# Fitting a nanobody to a DUF3310 domain protein

Target, a DUF3310 domain protein: MEVANTNNRKQIGGSHYEKMTIEPIDFITSNNMGFCEGNIIKYICRYKDKNGGEDLKKAKWYIDFLIKAYE

Starting nanobody (VHH): QWQLVESGGGLVQAGGSLRLSCTASGFDDEIFLFAWYRQTAGNEREWVAFIELFGDPEYAKSVKGRFTISRDNAKNTVYLQMNSLKPEDTAVYYCATGDREAILKGGFHWGQGTPVTVSS

Predicted complex (target, then binder):
């Protein structure tokens, strides 16, 4: 079976995709992520529930910001 | 030269309120972000809140709903309004800020820290 029954039922609880089990802030703080990296994760994890494409543009801004640091 | 001038720390009873402020001066570029961190003895600095270039505030889980970060761009000043304070909020609170250059280099400018003590 490609997916265990328990895992499959947990993953598709009331829909095809479950909501995140781990809040982004917990992930960011547990891994001591930098400011820019943390903001990228924040915007990527919330855009569907908040500001849509605007949040994606904000995440992109922080990605571009980091890219300049390596140029 | 960069300067960060912090104020507002002190002693307060549990359930009380305190407002921290931090003013940045002496820089050539816009301030892209302000953040507050805190540190207890023997532990690493813990992020508390930030307000970044786009004005979106974010909070650590432990303070969300009790603390409010805001900024006044005209004064290059960040505030942390701390309400419903608990003894576990006792820490040295650090202002952190970054202009464009600091953020591109992957760093922050840090304040000296302001102690906050919440007594029961």
């Amino acid at each position: 079976m490609e997916v265990a029954n328990t895992n499959n039922r947990k993953q598709i609880g009331g829909s095809h995709y479950e909501k995140m089990t781990i809040e982004p802030i917990d992930f960011i703080t547990s891994n001591n992520m930098g400011f820019c990296e943390g903001n990228i994760i924040k915007y990527i994890c919330r855009y569907k529930d908040k500001n849509g494409g605007e949040d994606l543009k904000k995440a992109k801004w922080y990605i571009d910001f980091l890219i300049k640091a390596y140029e | 030269q960069w300067q960060l001038v912090e104020s507002g720390g002190g002693l307060v009873q549990a359930g009380g309120s305190l407002r921290l402020s931090c003013t940045a001066s002496g820089f050539d570029d816009e301030i892209f972000l302000f953040a507050w961190y805190r540190q207890t003895a023997g532990n690493e600095r813990e992020w508390v809140a930030f307000i970044e270039l786009f004005g979106d505030p974010e909070y650590a889980k432990s303070v969300k709903g009790r603390f409010t970060i805001s900024r006044d761009n005209a004064k290059n000043t960040v505030y942390l309004q701390m309400n419903s304070l608990k003894p576990e909020d006792t820490a040295v609170y650090y202002c952190a800020t970054g202009d464009r250059e600091a953020i591109l280099k992957g760093g922050f400018h840090w304040g000296q820290g302001t102690p906050v003590t919440v007594s029961s």

The site is largely helical. Target Phe35, Trp61 and Phe65 offer aromatic surfaces to the binder's three CDR loops, while target Lys42, Arg46 and Lys58 meet acidic residues in CDR2.

All structures, and all verdicts on whether a mutation helps or harms binding, are computed rather than measured. Numbering is sequential along each chain, not by an antibody scheme. Mutations are always in the binder, and each candidate is compared with the baseline, the best design so far.

## Candidate 1

Is Phe32Ile + Phe54Leu worth synthesizing for tighter binding?

No, it is predicted to bind worse. In the baseline, binder Phe32 rests against target Trp61 and Phe65, and binder Phe54 against target Lys58, Trp61 and Tyr62. Smaller aliphatic side chains may cover this surface less well, but the candidate cannot be placed reliably, and neither mutation can be blamed alone.

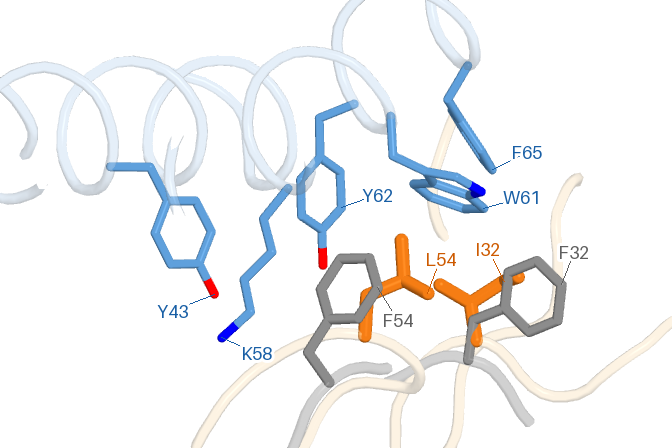
Phe54Leu + Phe32Ile near target Trp61, Tyr62 and Phe65, with old side chains gray, new ones orange and target residues blue. The close-ups each come from a single predicted structure, whose polar contacts are dashed; only those that persist from model to model count as bonds in the text.

## Candidate 2

Is Glu52Met + Leu104Met a gain, a loss or a wash?

A predicted loss, with an uncertain binding geometry. Binder Glu52 forms a salt bridge with target Lys42 and hydrogen bonds with Tyr43 and Tyr62, while binder Leu104 touches target Phe65. Methionine cannot reproduce a carboxylate's polar network, which plausibly accounts for the drop.

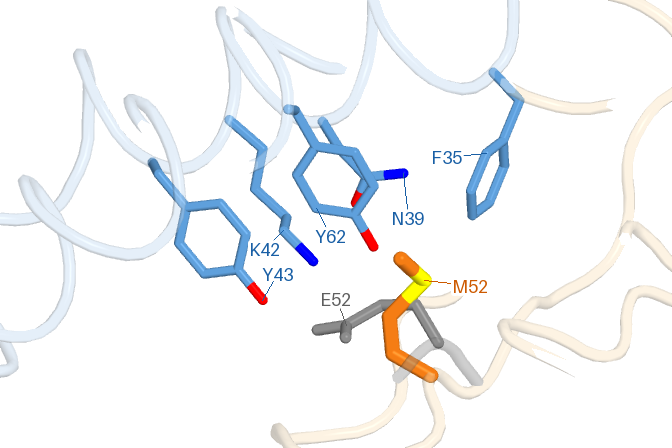
Glu52Met, laid onto the earlier pose, near target Lys42, Tyr43 and Tyr62.

## Candidate 3

Does Phe32Ile + Phe50Arg + Ile103Tyr + Phe108Leu weaken binding?

No, predicted binding strengthens, and all four mutations enter the baseline. In CDR3, Ile103 offers only nonpolar contact with target Phe35 and Phe65. Tyrosine lies against target Phe35 and Cys36 and hydrogen-bonds to their backbone and to Glu37.

Binder Ile32 adds target Phe35 to its position's contacts, binder Arg50 stays against that same ring, and position 108 has no lasting contact before or after. The pose shifts, and binder Asp56 trades target Tyr43 and Lys58 for Lys42. Tyrosine's new bonds are an attractive explanation, though its contribution is not isolated.

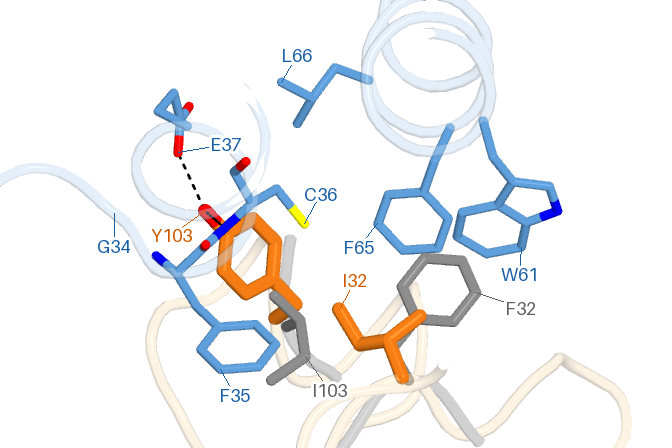
Ile103Tyr + Phe32Ile near target Phe35, Cys36, Glu37 and Trp61, with the old binder laid onto the new pose.

## Candidate 4

Would Phe54Met + Tyr103Arg disrupt binding to the target?

Yes, severely, according to the prediction, and no dependable pose emerges. Binder Phe54 sits among target Tyr43, Lys58, Trp61 and Tyr62, while binder Tyr103 holds the target's Phe35–Glu37 stretch. Replacing both rings with flexible chains may loosen two parts of the interface at once.

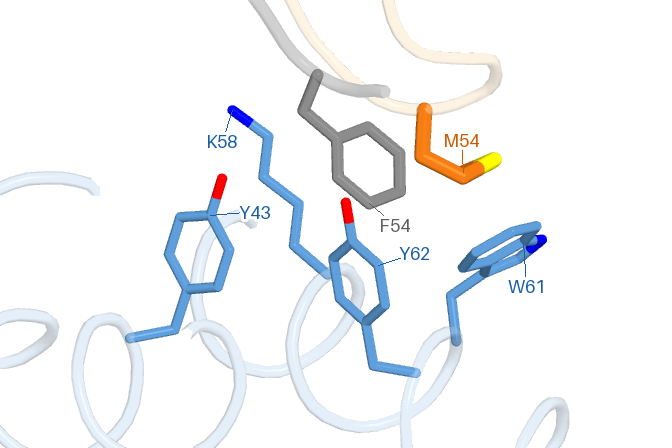
Phe54Met beside target Tyr43, Lys58, Trp61 and Tyr62.

## Candidate 5

Does Leu33Ala + Tyr103Lys make the association less stable?

Yes, it is expected to be far less stable. Binder Leu33 and Tyr103 both touch target Phe35; where their replacements sit is unclear. Alanine offers less surface, and lysine, although it could in principle pair with target Glu37, probably cannot match tyrosine's combination of ring and hydroxyl.

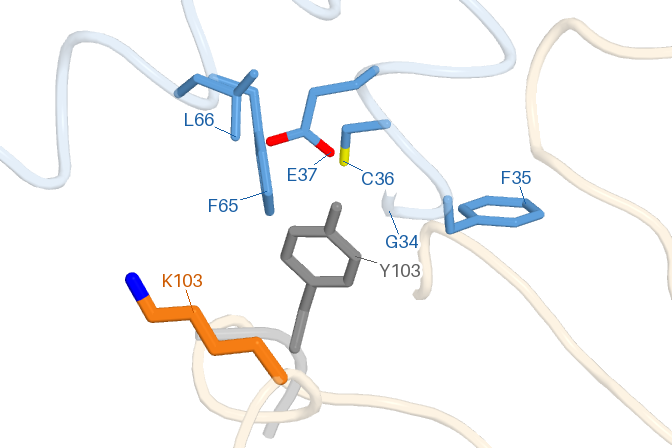
Tyr103Lys, laid onto the earlier pose, near target Phe35, Cys36 and Glu37.

## Candidate 6

Does Arg100Met + Tyr103Met make a better or a worse binder?

A much worse one in the prediction, without a trustworthy pose. Binder Arg100 lies along target Phe65 and Lys68. Methionine might mimic that packing, but it lacks the hydroxyl of binder Tyr103. Repeated setbacks suggest that this tyrosine matters, although each involves a second mutation.

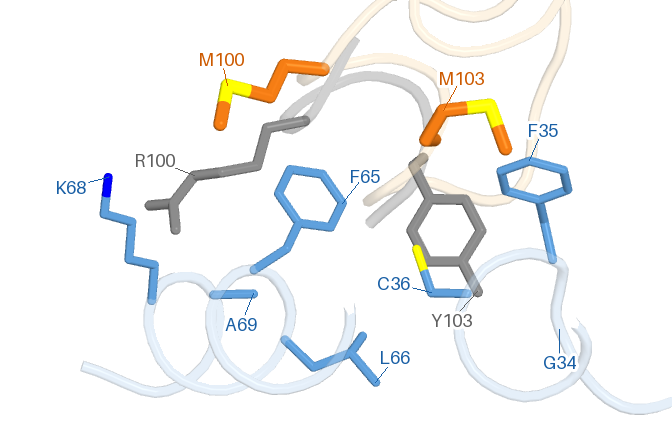
Tyr103Met + Arg100Met near target Phe35, Cys36, Phe65 and Lys68.

## Candidate 7

If tighter binding is the goal, is Glu52Asp + Glu58Asp worth making?

Likely so: predicted binding improves, and both mutations carry forward. Each CDR2 acid shortens by one carbon. Binder Asp52 keeps the hydrogen bonds to target Tyr43 and Tyr62 but gives up Phe35, Asn39 and Lys42. Binder position 58, previously without a steady partner, now touches target Ile25 and forms a salt bridge with Lys42.

The pose shifts, and binder Asp56 regains its bond to target Tyr43. The shorter pair may let the loop settle more favorably.

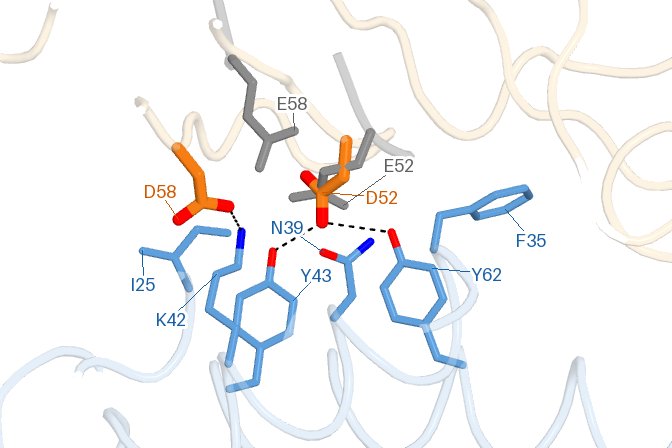
Glu52Asp + Glu58Asp near target Ile25, Lys42, Tyr43 and Tyr62.

## Candidate 8

Asp56Gln + Asp99Met: gain, loss or wash?

A large computed loss. Binder Asp56 forms salt bridges with target Arg46 and Lys58 and hydrogen-bonds to Tyr43, whereas binder Asp99 only grazes target Phe35. Removing the charge facing the basic patch seems the likelier cause, though the new contacts are unresolved.

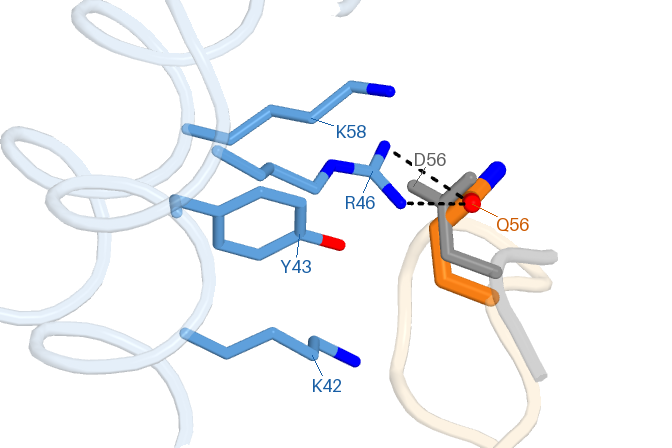
Asp56Gln among target Lys42, Tyr43, Arg46 and Lys58.

## Candidate 9

Does Glu30Ile + Leu33Asp weaken binding?

No, modelled binding strengthens, and this CDR1 pair joins the baseline. Like leucine, binder Asp33 touches target Phe35, but it also hydrogen-bonds to target Asn39. Position 30 has no stable contact in either form, and binder Leu53 loses its packing against target Tyr62. The benefit may come from satisfying a polar group beside the aromatic surface.

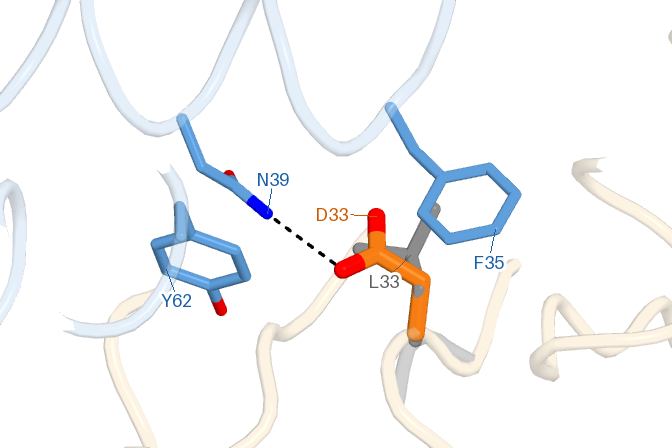
Leu33Asp beside target Phe35, Asn39 and Tyr62.

## Candidate 10

Would Asp33Ser + Asp52Leu disrupt binding?

Yes, predicted binding falls sharply, and the binder has no clear placement. The baseline's Asp33 hydrogen-bonds to target Asn39, and its Asp52 to target Tyr43 and Tyr62. Serine may be too short to substitute, and leucine's side chain cannot accept hydrogen bonds.

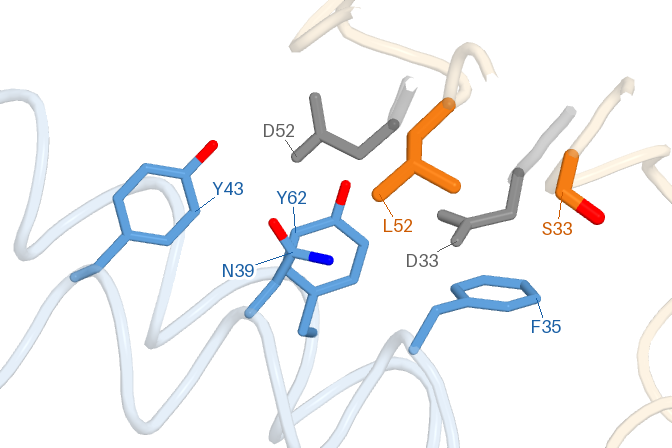
Asp52Leu + Asp33Ser near target Phe35, Asn39, Tyr43 and Tyr62.

## Candidate 11

Does Asp58Glu + Gly98Ala destabilize the complex?

No, it is predicted to become more stable, making this the baseline. Binder position 58 returns to glutamate, keeping target Ile25 but losing Lys42. Binder Ala98, like glycine, only brushes target Phe35. These local contacts do not explain the gain.

Elsewhere, binder Ile30 reaches target Phe65, binder Asp33 bonds to target Tyr62, and binder Arg50 trades target Asn39 for Phe35. Framework Trp47 leaves target Ile25 and Thr29.

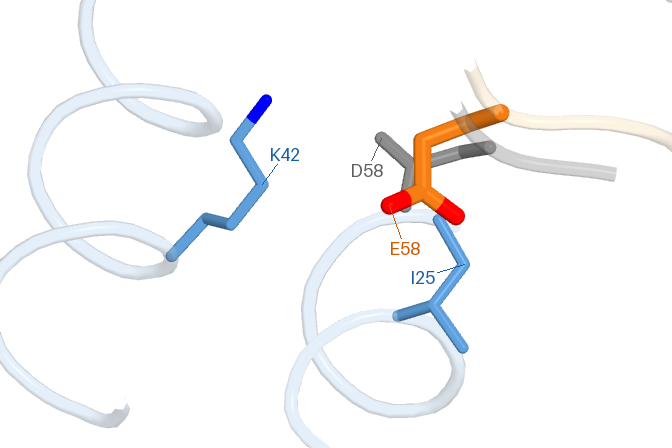
Asp58Glu beside target Ile25 and Lys42.

## Candidate 12

Is the binder better or worse with Asp33Leu + Asp52Glu + Leu53Ile + Tyr103Val?

Far worse, as computed, and its pose shifts. Binder Leu33 loses the hydrogen bonds to target Asn39 and Tyr62. Binder Glu52 bonds to target Tyr43 and Tyr62 but drops the Lys42 salt bridge, and binder Ile53 lacks leucine's backbone bond to target Tyr62. Binder Val103 merely touches target Phe35 and Phe65. The lost polar contacts probably outweigh those gained elsewhere.

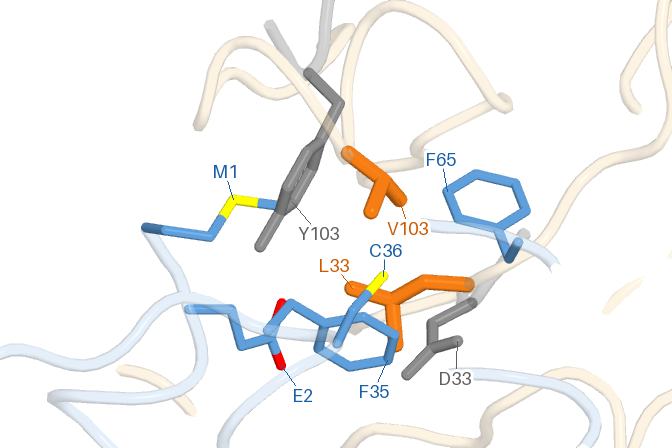
Tyr103Val + Asp33Leu near target Phe35, Cys36 and Phe65, with the old binder laid onto the new pose.

## Candidate 13

Does Leu53Lys + Asp56Pro merit synthesis as a tighter binder?

No, it is expected to bind far worse. Binder Leu53 rests on target Trp61, and binder Asp56 pairs with target Lys42 and Arg46. No reliable structure shows the aftermath, but making CDR2 more positive probably suits this basic patch poorly, and proline may distort the loop.

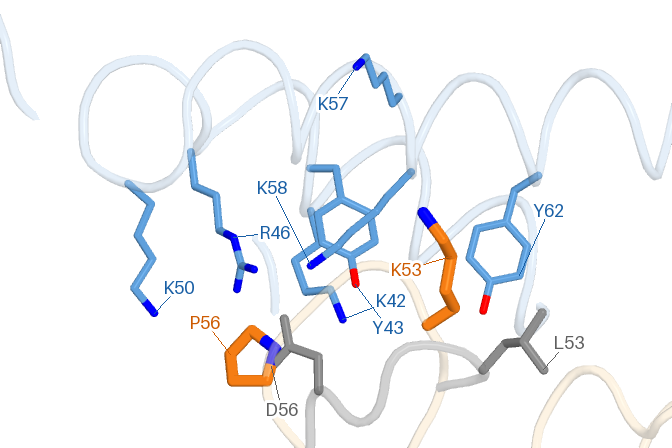
Leu53Lys + Asp56Pro, laid onto the earlier pose, near target Lys42, Arg46, Lys58 and Tyr62.

## Candidate 14

Does Asp33Leu + Leu53Ile amount to a gain, a loss or a wash?

A large predicted loss, even without candidate 12's other mutations. Binder Leu33 still touches target Phe35, and binder Ile53 target Trp61, but these positions' hydrogen bonds to target Asn39 and Tyr62 disappear. Binder Asp52 also loses its salt bridge. Isoleucine branches close to the backbone, which may hinder the bond that leucine allows.

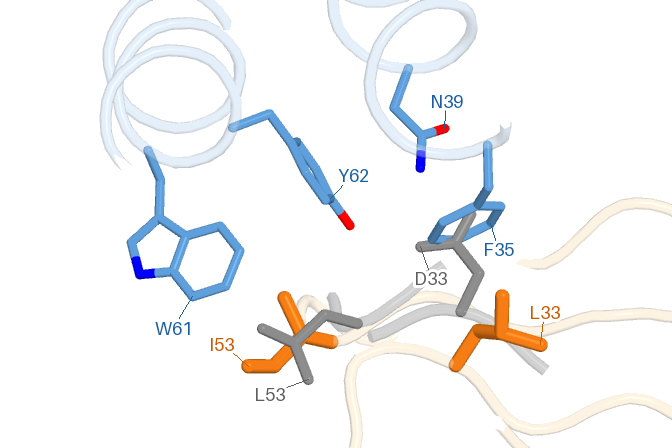
Asp33Leu + Leu53Ile near target Phe35, Asn39, Trp61 and Tyr62.

## Candidate 15

Does Ile32Met + Leu108Val weaken binding?

Yes, predicted binding weakens greatly. Binder Ile32 fits against target Phe35, Trp61 and Phe65; methionine exchanges Trp61 for Cys36 and Tyr62. Binder position 108 touches target Phe35 either way. Losing the tryptophan contact may matter, but the contacts do not readily explain so large a drop.

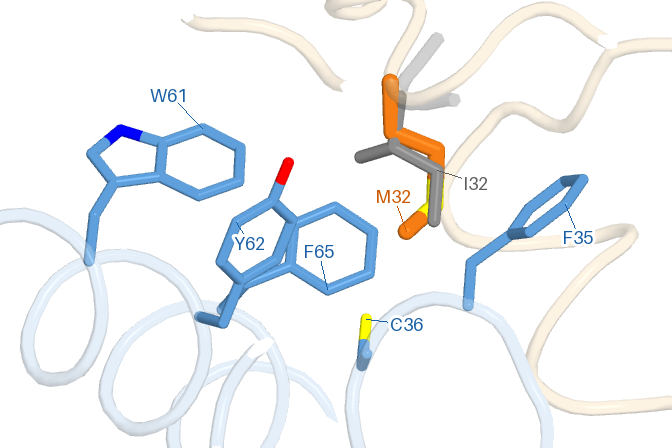
Ile32Met among target Phe35, Cys36, Trp61, Tyr62 and Phe65.

## Candidate 16

Would Arg50Phe + Tyr103Val disrupt binding?

Yes, modelled binding is weaker. Binder position 50 moves from target Phe35 to Ile25. Binder Val103 touches only target Phe65, giving up tyrosine's hydrogen bonds and its packing along target Gly34–Glu37 and Leu66. Valine appears too short and nonpolar for that role, and renewed contacts from framework Trp47 do not compensate.

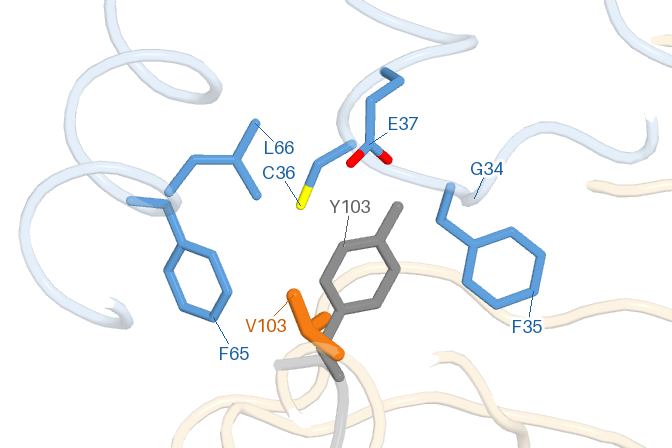
Tyr103Val near target Gly34, Phe35, Cys36, Glu37 and Phe65.

## Candidate 17

Does Asp33Leu + Tyr103Val make the association less stable?

Yes, its predicted stability falls. Both new side chains touch target Phe35, but neither retains its predecessor's hydrogen bonds. The pose shifts, and binder Ile30 leaves target Trp61 and Phe65. The loss is smaller than candidate 14's, hinting that Leu53Ile contributes there, although effects need not add.

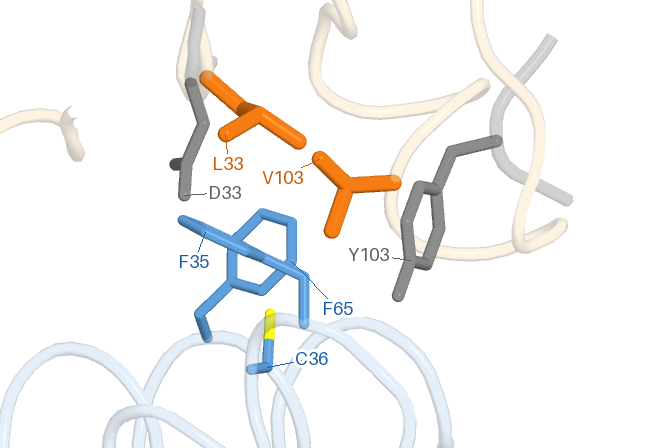
Tyr103Val + Asp33Leu near target Phe35, Cys36 and Phe65, with the old binder laid onto the new pose.

## What this target wants

Candidate 11 is the overall best, with far better predicted binding than the start and a moderately confident interface. It carries Glu30Ile + Phe32Ile + Leu33Asp + Phe50Arg + Glu52Asp + Gly98Ala + Ile103Tyr + Phe108Leu.

Its sequence: QWQLVESGGGLVQAGGSLRLSCTASGFDDIIIDFAWYRQTAGNEREWVARIDLFGDPEYAKSVKGRFTISRDNAKNTVYLQMNSLKPEDTAVYYCATADREAYLKGGLHWGQGTPVTVSS

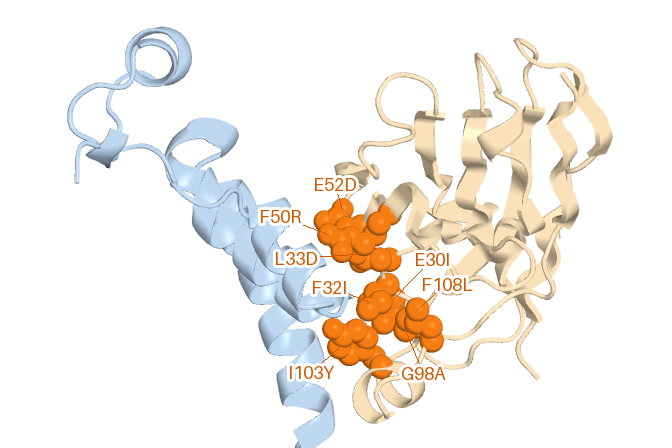
The final complex, with the target pale blue, the binder pale orange and side chains that differ from the start as orange spheres.

Because the mutations come in groups, individual preferences remain inferences. The predictions favor nonpolar cover for target Phe35, Trp61 and Phe65, supplied by binder Ile30, Ile32, Leu53, Phe54 and Leu108. Beside that surface they favor precise polar partners: binder Tyr103 for the target's Phe35–Glu37 stretch, binder Asp33 for target Asn39 and Tyr62, and binder Asp52 and Asp56 for target Lys42, Tyr43 and Arg46.

They disfavor designs that replace the binder's tyrosine at 103, strip the acids from 33, 52 or 56, or lose the ring at 54. Even mild-looking swaps such as Leu53Ile or Ile32Met deserve caution, since shape appears to matter as well as hydrophobicity.